Design review: a nanobody against a Flavobacteriaceae transcription activator effector binding protein

The binder covers a patch of loops, helices and a few strand residues on a transcription activator effector binding protein from Flavobacteriaceae. Aromatic and aliphatic side chains share this surface with polar and charged ones. The binder is a 119-residue nanobody (VHH) with three variable loops, CDR1 to CDR3.

Target sequence: MGNLVSVTPEIKELEPKILVGIKKEVSVLTMDNVTHWKNFVSRKDEIVNQIKGEYYSVQDYGKEYSFVNFNPAATFNKWAAIAVTNAEQVPNGMQVLELKGGLYAVFLYQGMAKDFSTAFQYIFTEWLPKTGYQLDQRPHFEFLDDRYLGAANPDSVEEIWIPIKNKKH

Starting binder: QVQLVESGGGLVQAGGSLRLSCAASGYTDSIYWMGWYRQAPGKERELVAGIVISTGNTYYADSVKGRFTISRDNAKNTVYLQMNSLKPEDTAVYYCAAVTDPGRGEVYWGQGTQVTVSS

Folding the sequences together gives this model.
């Protein structure tokens, strides 16, 4: 569906991770992902202890953020980040994000960034409602490694990580 | 790419009604949300009303609740803003907006349509 490699995700338990990156409070209306990532990439070599090539594009939504009652002015924290082995040294202007781990649905997306919205719509309007899962209050993220060939390359692959929990009952 | 074309603006007396239309074309299957913003002279652009295309769930600014209604015709890829009980304070340029990806920030804007409410 859309450019998903499979319509059925892998269900994975994430081990806790430490990320260092640039956090920005944004809404859909104020977001500028190109500038955000350009700023982060230009400074990524300042990060000591980085796990090279393991980038995270994070959407850290607040509990009041609603996909069902969507308000495009509502804000959340967007991160451009890289995994680290420890956060003992953090560059000026960067921050630490601790991913606590837990259960995720993981989809593989193959395609250009401009076509991502169809994958998003499938996951949240077709897949998730038909499962025994619901969203958990943890950050959503895309994982990018050497399979990612740039936003305009149709062969680029990224992982879409959706935090889930079992529905009660 | 998505293109948005507004229509239905005009001059109306206070207490009157207007219906705005916004027709979407291009890659319309990717549209997640459509809505209306307005900008009065000297003011910031503000969200008036919006609708999630797949669910029909709506949002209204407090200043228009009970007076304005947003609706959709998915077959025509069009949303409407029915504006009733218009006040001089509703005078503004009204812009249609579409969002294709709420997590990655792809927003499209129309060119705007003028609404003028005379006292």
């Amino acid at each position: 569906m859309g450019n998903l490699v499979s319509v059925t995700p892998e269900i994975k338990e994430l081990e806790p991770k430490i990320l260092v990156g640039i956090k920005k409070e944004v809404s859909v209306l104020t977001m500028d992902n190109v500038t955000h990532w350009k700023n982060f990439v230009s400074r990524k070599d300042e990060i000591v202890n980085q796990i090279k090539g393991e980038y995270y594009s994070v959407q850290d939504y607040g509990k009041e953020y609603s996909f069902v009652n969507f308000n495009p002015a509502a804000t959340f924290n967007k991160w451009a980040a890289i995994a680290v082995t420890n956060a003992e040294q953090v560059p000026n202007g960067m921050q630490v994000l601790e991913l606590k781990g837990g259960l995720y649905a993981v989809f593989l997306y193959q395609g250009m960034a401009k076509d991502f919205s169809t994958a998003f719509q499938y996951i949240f309007t077709e897949w998730l409602p038909k499962t025994g899962y619901q969203l958990d209050q943890r950050p959503h993220f895309e994982f990018l490694d050497d399979r990612y060939l740039g936003a305009a390359n149709p062969d680029s692959v990224e992982e879409i990580w959706i935090p889930i929990k079992n529905k009660k009952h | 790419q998505v293109q948005l074309v507004e229509s239905g603006g005009g001059l109306v007396q206070a207490g009157g009604s207007l219906r705005l239309s916004c027709a979407a074309s291009g890659y319309t299957d990717s549209i997640y949300w459509m809505g209306w913003y307005r900008q009065a002279p000297g003011k910031e652009r503000e969200l008036v009303a919006g609708i999630v295309i797949s669910t029909g769930n709506t949002y209204y600014a407090d200043s228009v609740k009970g007076r304005f209604t947003i609706s959709r015709d998915n077959a025509k890829n069009t949303v409407y803003l029915q504006m009733n009980s218009l006040k001089p304070e509703d005078t503004a340029v009204y812009y249609c907006a579409a969002v294709t990806d709420p997590g990655r920030g792809e927003v499209y804007w129309g060119q705007g349509t003028q609404v003028t409410v005379s006292s």

Residues are numbered sequentially along each chain, not by an antibody scheme. All structures here are models, and all effects on binding are predicted from them rather than measured. Each variant is built on, and compared with, the best design so far, called the current lead.

Variant 1. S54F and T55S are made together in the binder's CDR2, where S54 grazes target T125 and T55 grazes target V68. Versus the starting design, the pair is predicted to bind better, and both swaps are carried forward. F54 packs against V68 and T125, while S55 hydrogen-bonds to the V68 backbone. Either the added nonpolar surface or the new bond could account for the gain, as neither swap is tried alone.

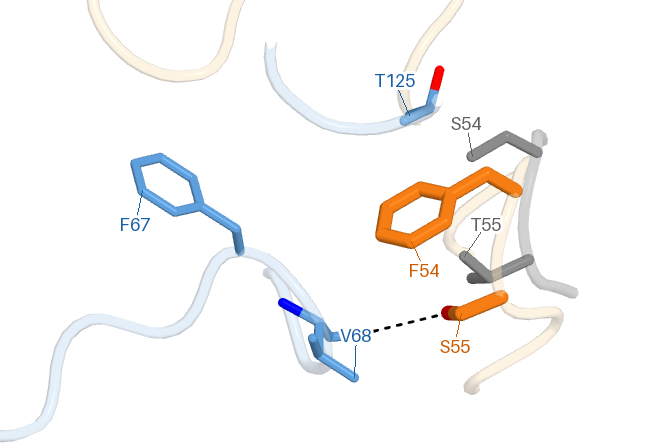
S54F and T55S near target F67, V68 and T125, with old side chains in gray, new ones in orange and target residues in blue. Here and below, any dashes link polar atoms that lie close in one sampled model; the text counts only contacts that most of the models share.

Variant 2. Y32V replaces a CDR1 tyrosine that hydrogen-bonds to the backbone of target F67 and lies against F67, F70 and F120. In the prediction, the swap makes the binder far worse at binding the target. No reliable pose emerges. Valine is short and branches close to the backbone, so it may not reach this cluster of phenylalanines.

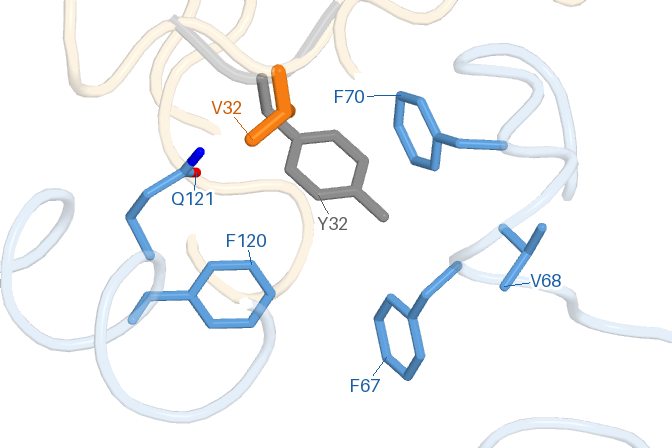
Y32V with target F67, V68, F70, F120 and Q121.

Variant 3. Y27I changes a CDR1 tyrosine that rests on target T118. The predicted affinity exceeds that of the current lead, and I27 is kept. The isoleucine only brushes T118, so the contacts do not explain the improvement.

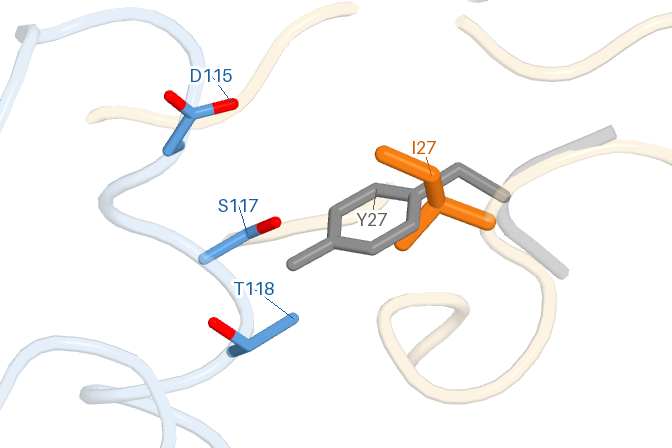
Y27I beside target D115, S117 and T118.

Variant 4. D101I swaps a CDR3 aspartate that sits against target F120. The change is predicted to hurt badly. The complex cannot be modelled with confidence. Although isoleucine looks a natural partner for an aromatic ring, the aspartate may be needed to shape the loop or to keep this spot polar.

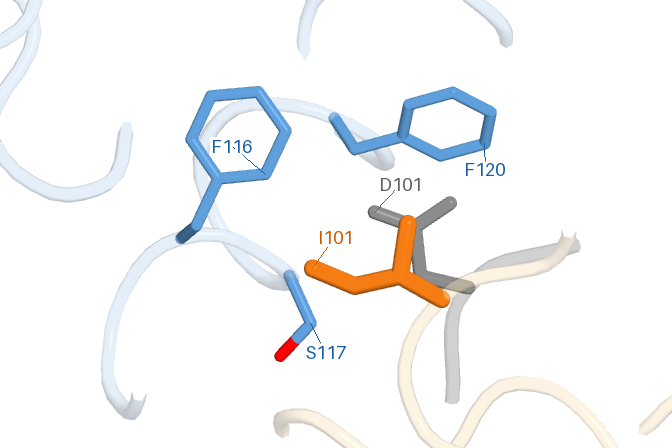
D101I with target F116, S117 and F120.

Variant 5. W33L alters the CDR1 tryptophan that packs against target F70 and P72. With this swap, affinity is expected to fall sharply. The model finds no convincing placement for the binder. A broad, flat ring system suits both phenylalanine and proline, and leucine probably covers too little of them.

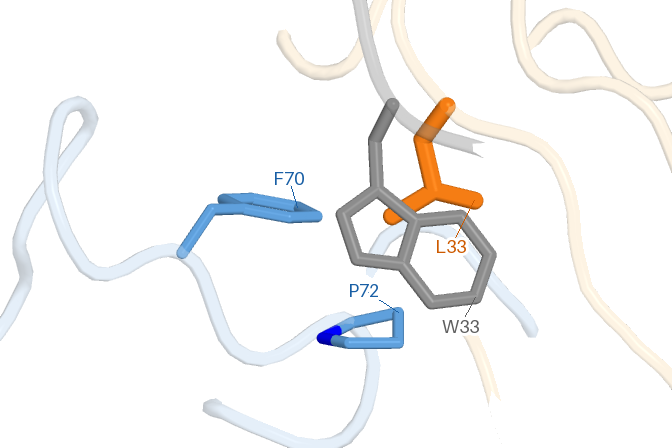
W33L next to target F70 and P72.

Variant 6. V99Y changes a CDR3 valine in contact with target V28 and F70. Versus the current lead, it is predicted to bind far worse. Y99 keeps those partners and adds target L29 and P72, but binder V107 loses its contact with L29. The larger ring probably crowds a space that valine already fills, so touching more of the target brings no benefit.

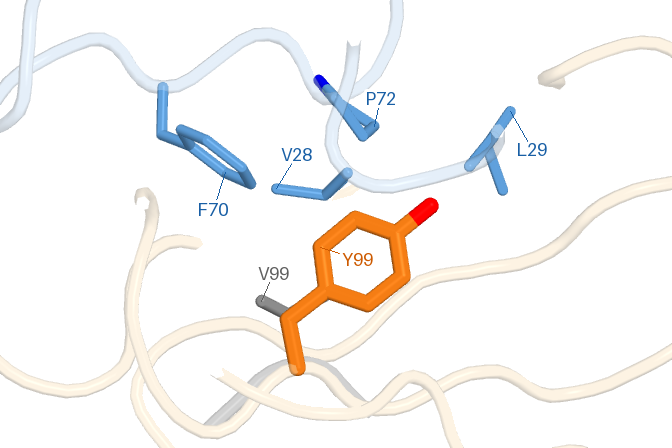
V99Y among target V28, L29, F70 and P72.

Variant 7. Y32N returns to the CDR1 tyrosine that meets target F67, F70 and F120. The swap makes the modelled binding much weaker. N32 has only glancing contact with target S117, F120 and Q121. Binder F54 picks up target F67, but binder S30 loses its backbone hydrogen bond to Q121. A small polar amide appears to be a poor match for the aromatic cluster.

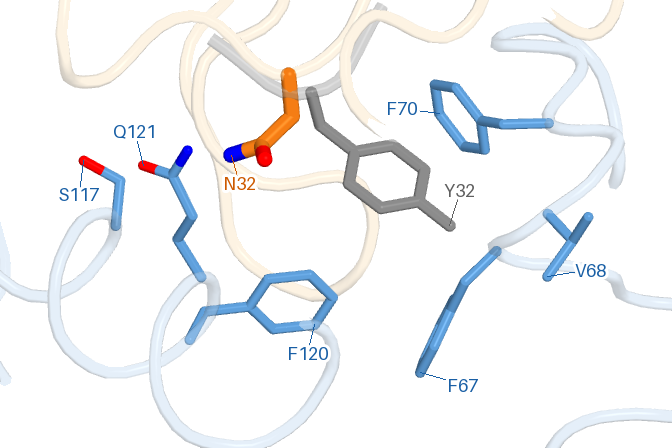
Y32N with target F67, V68, F70, S117, F120 and Q121.

Variant 8. G103F adds a side chain to a CDR3 glycine that lightly touches target M31, Q59, Y61, F76 and K78. The predicted affinity roughly equals that of the current lead, and the swap is not kept. F103 packs against target Y61, F67, F116, F120, H140 and I162, and binder R104 gains a backbone hydrogen bond to target N33. Meanwhile binder Y32 stops packing on F67, and binder S55 and N57 lose hydrogen bonds to target V68 and N69, respectively. The gains and losses plausibly cancel.

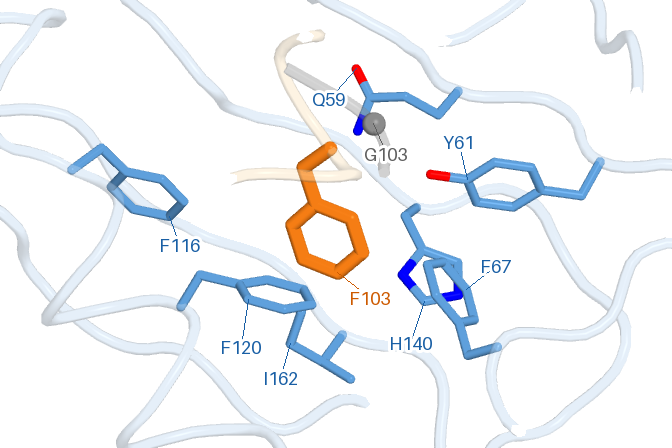
G103F with target Q59, Y61, F67, F116, F120, H140 and I162.

Variant 9. R104Y replaces a CDR3 arginine that lies against target F116 and E142 and forms a salt bridge with E158. By the prediction, the change does serious harm. Y104 retains only F116. In the binder's CDR1, S30 loses its bond to target Q121, and Y32 comes away from F67 and F120. Tyrosine offers no positive charge to the nearby glutamates, and losing that pairing may shift the whole binder.

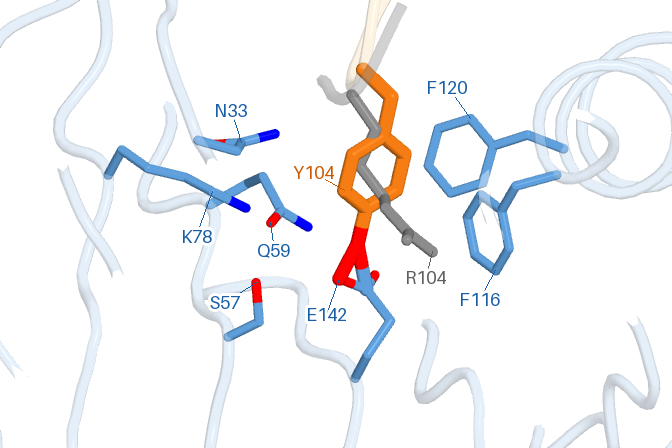
R104Y with target N33, S57, Q59, K78, F116, F120 and E142.

Variant 10. Y32L puts leucine in place of the CDR1 tyrosine, with its hydrogen bond to the target F67 backbone and its packing on F67, F70 and F120. Affinity is expected to increase, and L32 joins the current lead. The leucine packs only against F70. Binder F54 takes up F67 and R104 gains a backbone hydrogen bond to target N33, while P102 loses one to target Y65. Leucine is longer than valine and, unlike asparagine, nonpolar, so it may hold F70 while letting its neighbours settle. The tyrosine's hydrogen bond appears dispensable.

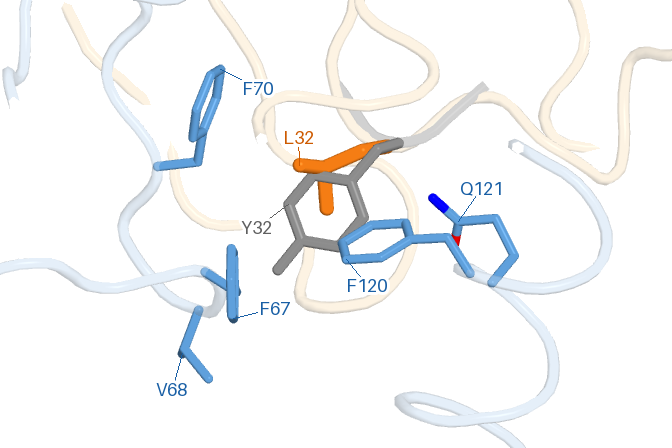
Y32L with target F67, V68, F70, F120 and Q121.

Variant 11. W33M again changes the CDR1 tryptophan lying on target F70 and P72. Versus the current lead, predicted binding is far weaker. As with leucine, there is no trustworthy pose. Both replacements are hydrophobic, which suggests that the size and flat shape of tryptophan matter too.

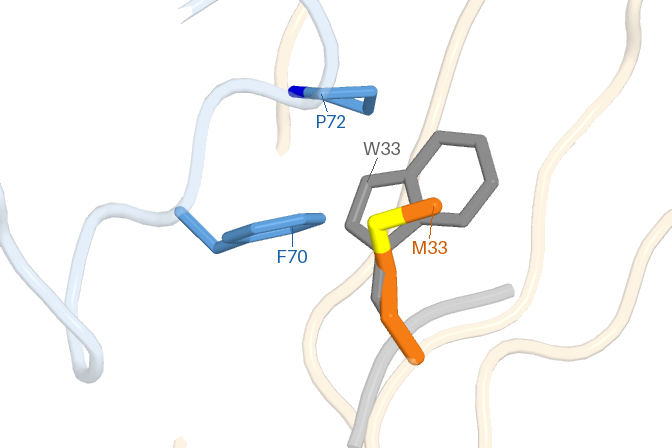
W33M beside target F70 and P72.

Variant 12. G105Q changes a CDR3 glycine that skims target V28 and M31. The swap is predicted to make the nanobody bind the target much worse. No dependable complex is obtained. There may be no room for a side chain, or the loop may need a backbone bend that glycine adopts most easily.

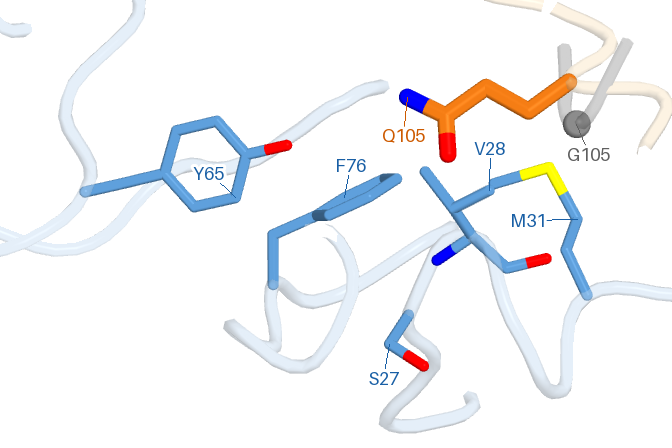
G105Q with target S27, V28, M31, Y65 and F76.

Variant 13. G103M replaces the CDR3 glycine whose backbone now hydrogen-bonds to target K78. The computed affinity trails that of the current lead by a wide margin. M103 packs against target F116 and F120. Binder R104 gains contact with target A113 but loses both its bond to N33 and its salt bridge, which in this lead is with E142. Binder V107 also leaves target V28. As with phenylalanine, a side chain here seems to make contacts at the expense of others, this time at a much higher cost.

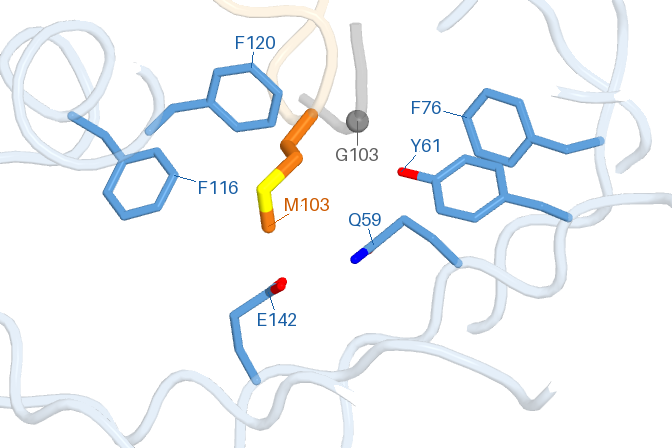
G103M with target Q59, Y61, F76, F116, F120 and E142.

Variant 14. P102N swaps the CDR3 proline that nestles against target F67, F70 and F120. The change seems, in the model, to hurt greatly. The binder has no credible pose. Proline probably supplies both a nonpolar ring for the aromatic cluster and a rigid backbone, and asparagine supplies neither.

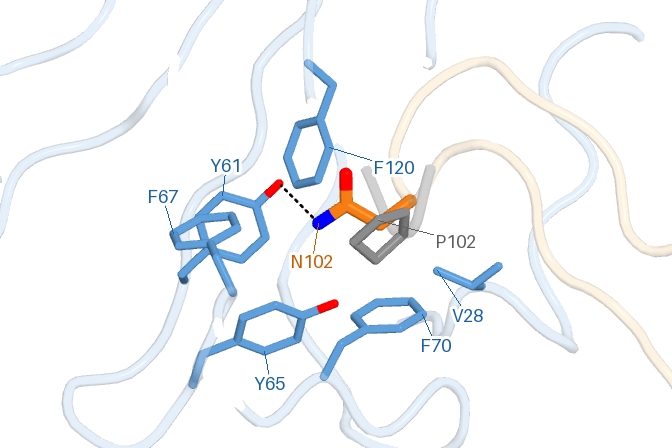
P102N among target V28, Y61, Y65, F67, F70 and F120.

Variant 15. T100S and R104E are combined in CDR3. T100 grazes target S117, F120 and Q121, while R104 bonds through its backbone to target N33, packs against F116 and pairs with E142. With both swaps, affinity is expected to drop steeply. The pose is too uncertain to read contacts from. Placing a negative charge near E142 is a plausible cause, in keeping with R104Y, but the effect of T100S cannot be separated out.

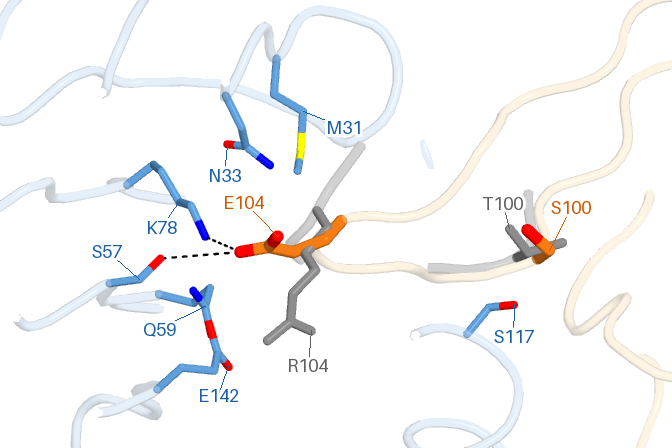
T100S and R104E with target M31, N33, S57, Q59, K78, S117 and E142.

Variant 16. S30L changes a CDR1 serine that hydrogen-bonds to target S117, packs against S117 and T118, and bonds through its backbone to Q121. Versus the current lead, it is predicted to bind worse. L30 touches all of these residues but makes neither hydrogen bond. This polar stretch of helix seems to prefer a small hydrogen-bonding partner to nonpolar bulk.

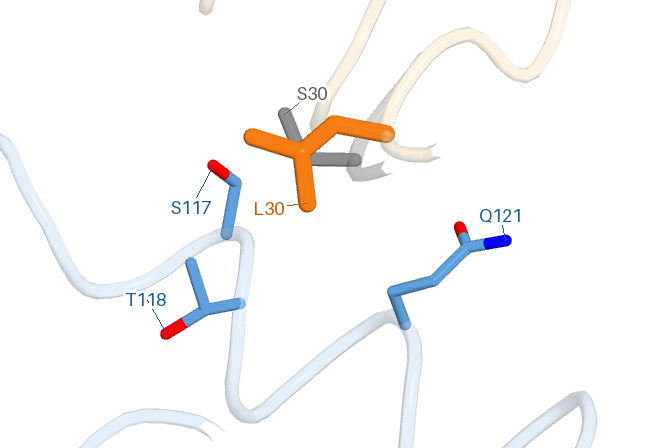
S30L against target S117, T118 and Q121.

Variant 17. I27Y restores the original CDR1 residue, and V107L lengthens a side chain in CDR3. I27 is in slight contact with target D115 and T118, and V107 packs against target V28 and L29. Together the swaps leave predicted binding about the same, and neither is kept. Y27 just reaches D115, and L107 retains only L29. Since Y27I helped earlier, the two effects may offset each other, but this variant cannot show that.

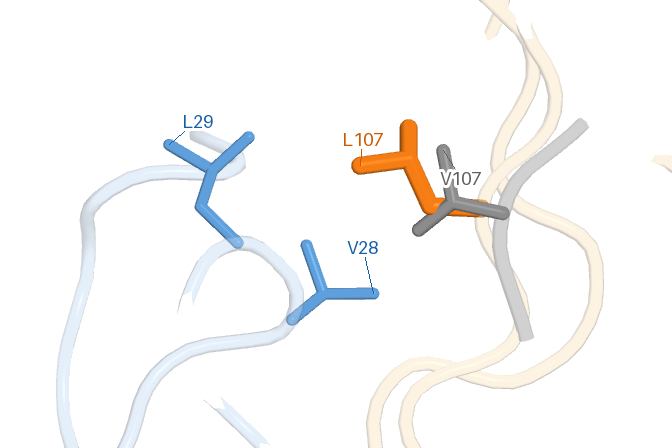
V107L next to target V28 and L29.

Variant 18. S30D replaces the CDR1 serine that contacts target S117 and T118 and hydrogen-bonds to S117 and Q121. The predicted affinity falls short of that of the current lead. D30 keeps the S117 bond and the packing, and binder framework residue L47 gains contact with target P72, but the backbone bond to Q121 disappears. Leucine loses that bond too, suggesting that serine's small size lets the backbone approach Q121.

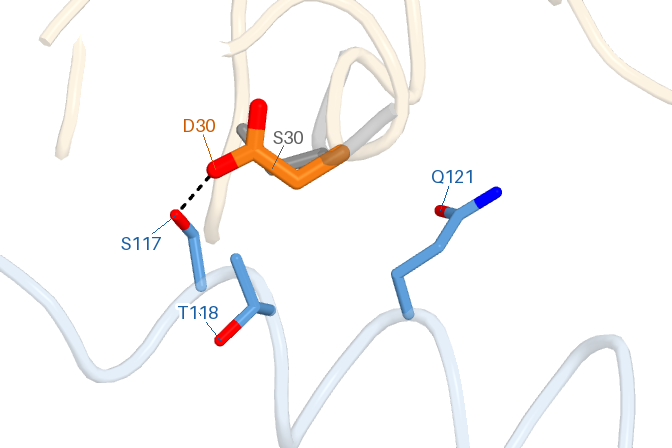
S30D against target S117, T118 and Q121.

The best design overall is variant 10, which carries Y27I, Y32L, S54F and T55S. It is predicted to bind far better than the starting nanobody, and its interface is modelled with confidence.

Final binder: QVQLVESGGGLVQAGGSLRLSCAASGITDSILWMGWYRQAPGKERELVAGIVIFSGNTYYADSVKGRFTISRDNAKNTVYLQMNSLKPEDTAVYYCAAVTDPGRGEVYWGQGTQVTVSS

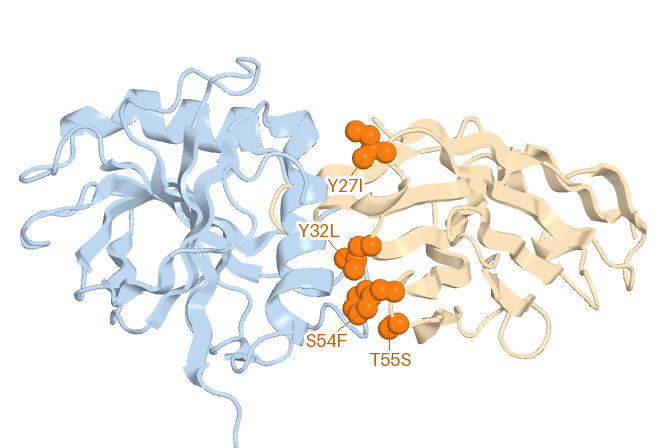
The whole final complex, with the target in pale blue, the binder in pale orange and side chains that differ from the start as orange spheres.

For this target, the predictions favor close nonpolar packing around its F67, F70 and F120. On the binder, that means tryptophan at 33, proline at 102, a compact valine at 99 and leucine at 32, where tyrosine also serves less well. In CDR2 they favor F54 with S55, supported only as a pair, covering target F67, V68 and T125 and bonding to the V68 backbone. Binder N57 adds hydrogen bonds to that same loop, and V107 and framework Y37 cover target L29, though none of these is varied alone. Isoleucine is preferred at binder position 27, for reasons the contacts leave unclear.

Around this core, the predictions favor a small serine at binder position 30 for target S117 and Q121, aspartate at 101, and a positively charged arginine at 104 facing target E142 or E158. Glycine remains the safest choice at 103 and 105. They argue against valine or asparagine at 32, smaller aliphatic side chains at 33, a bulky ring at 99, a polar replacement for P102 and loss of the charge at 104. Added bulk in CDR3 calls for particular caution, because in these models its new contacts tend to displace existing ones.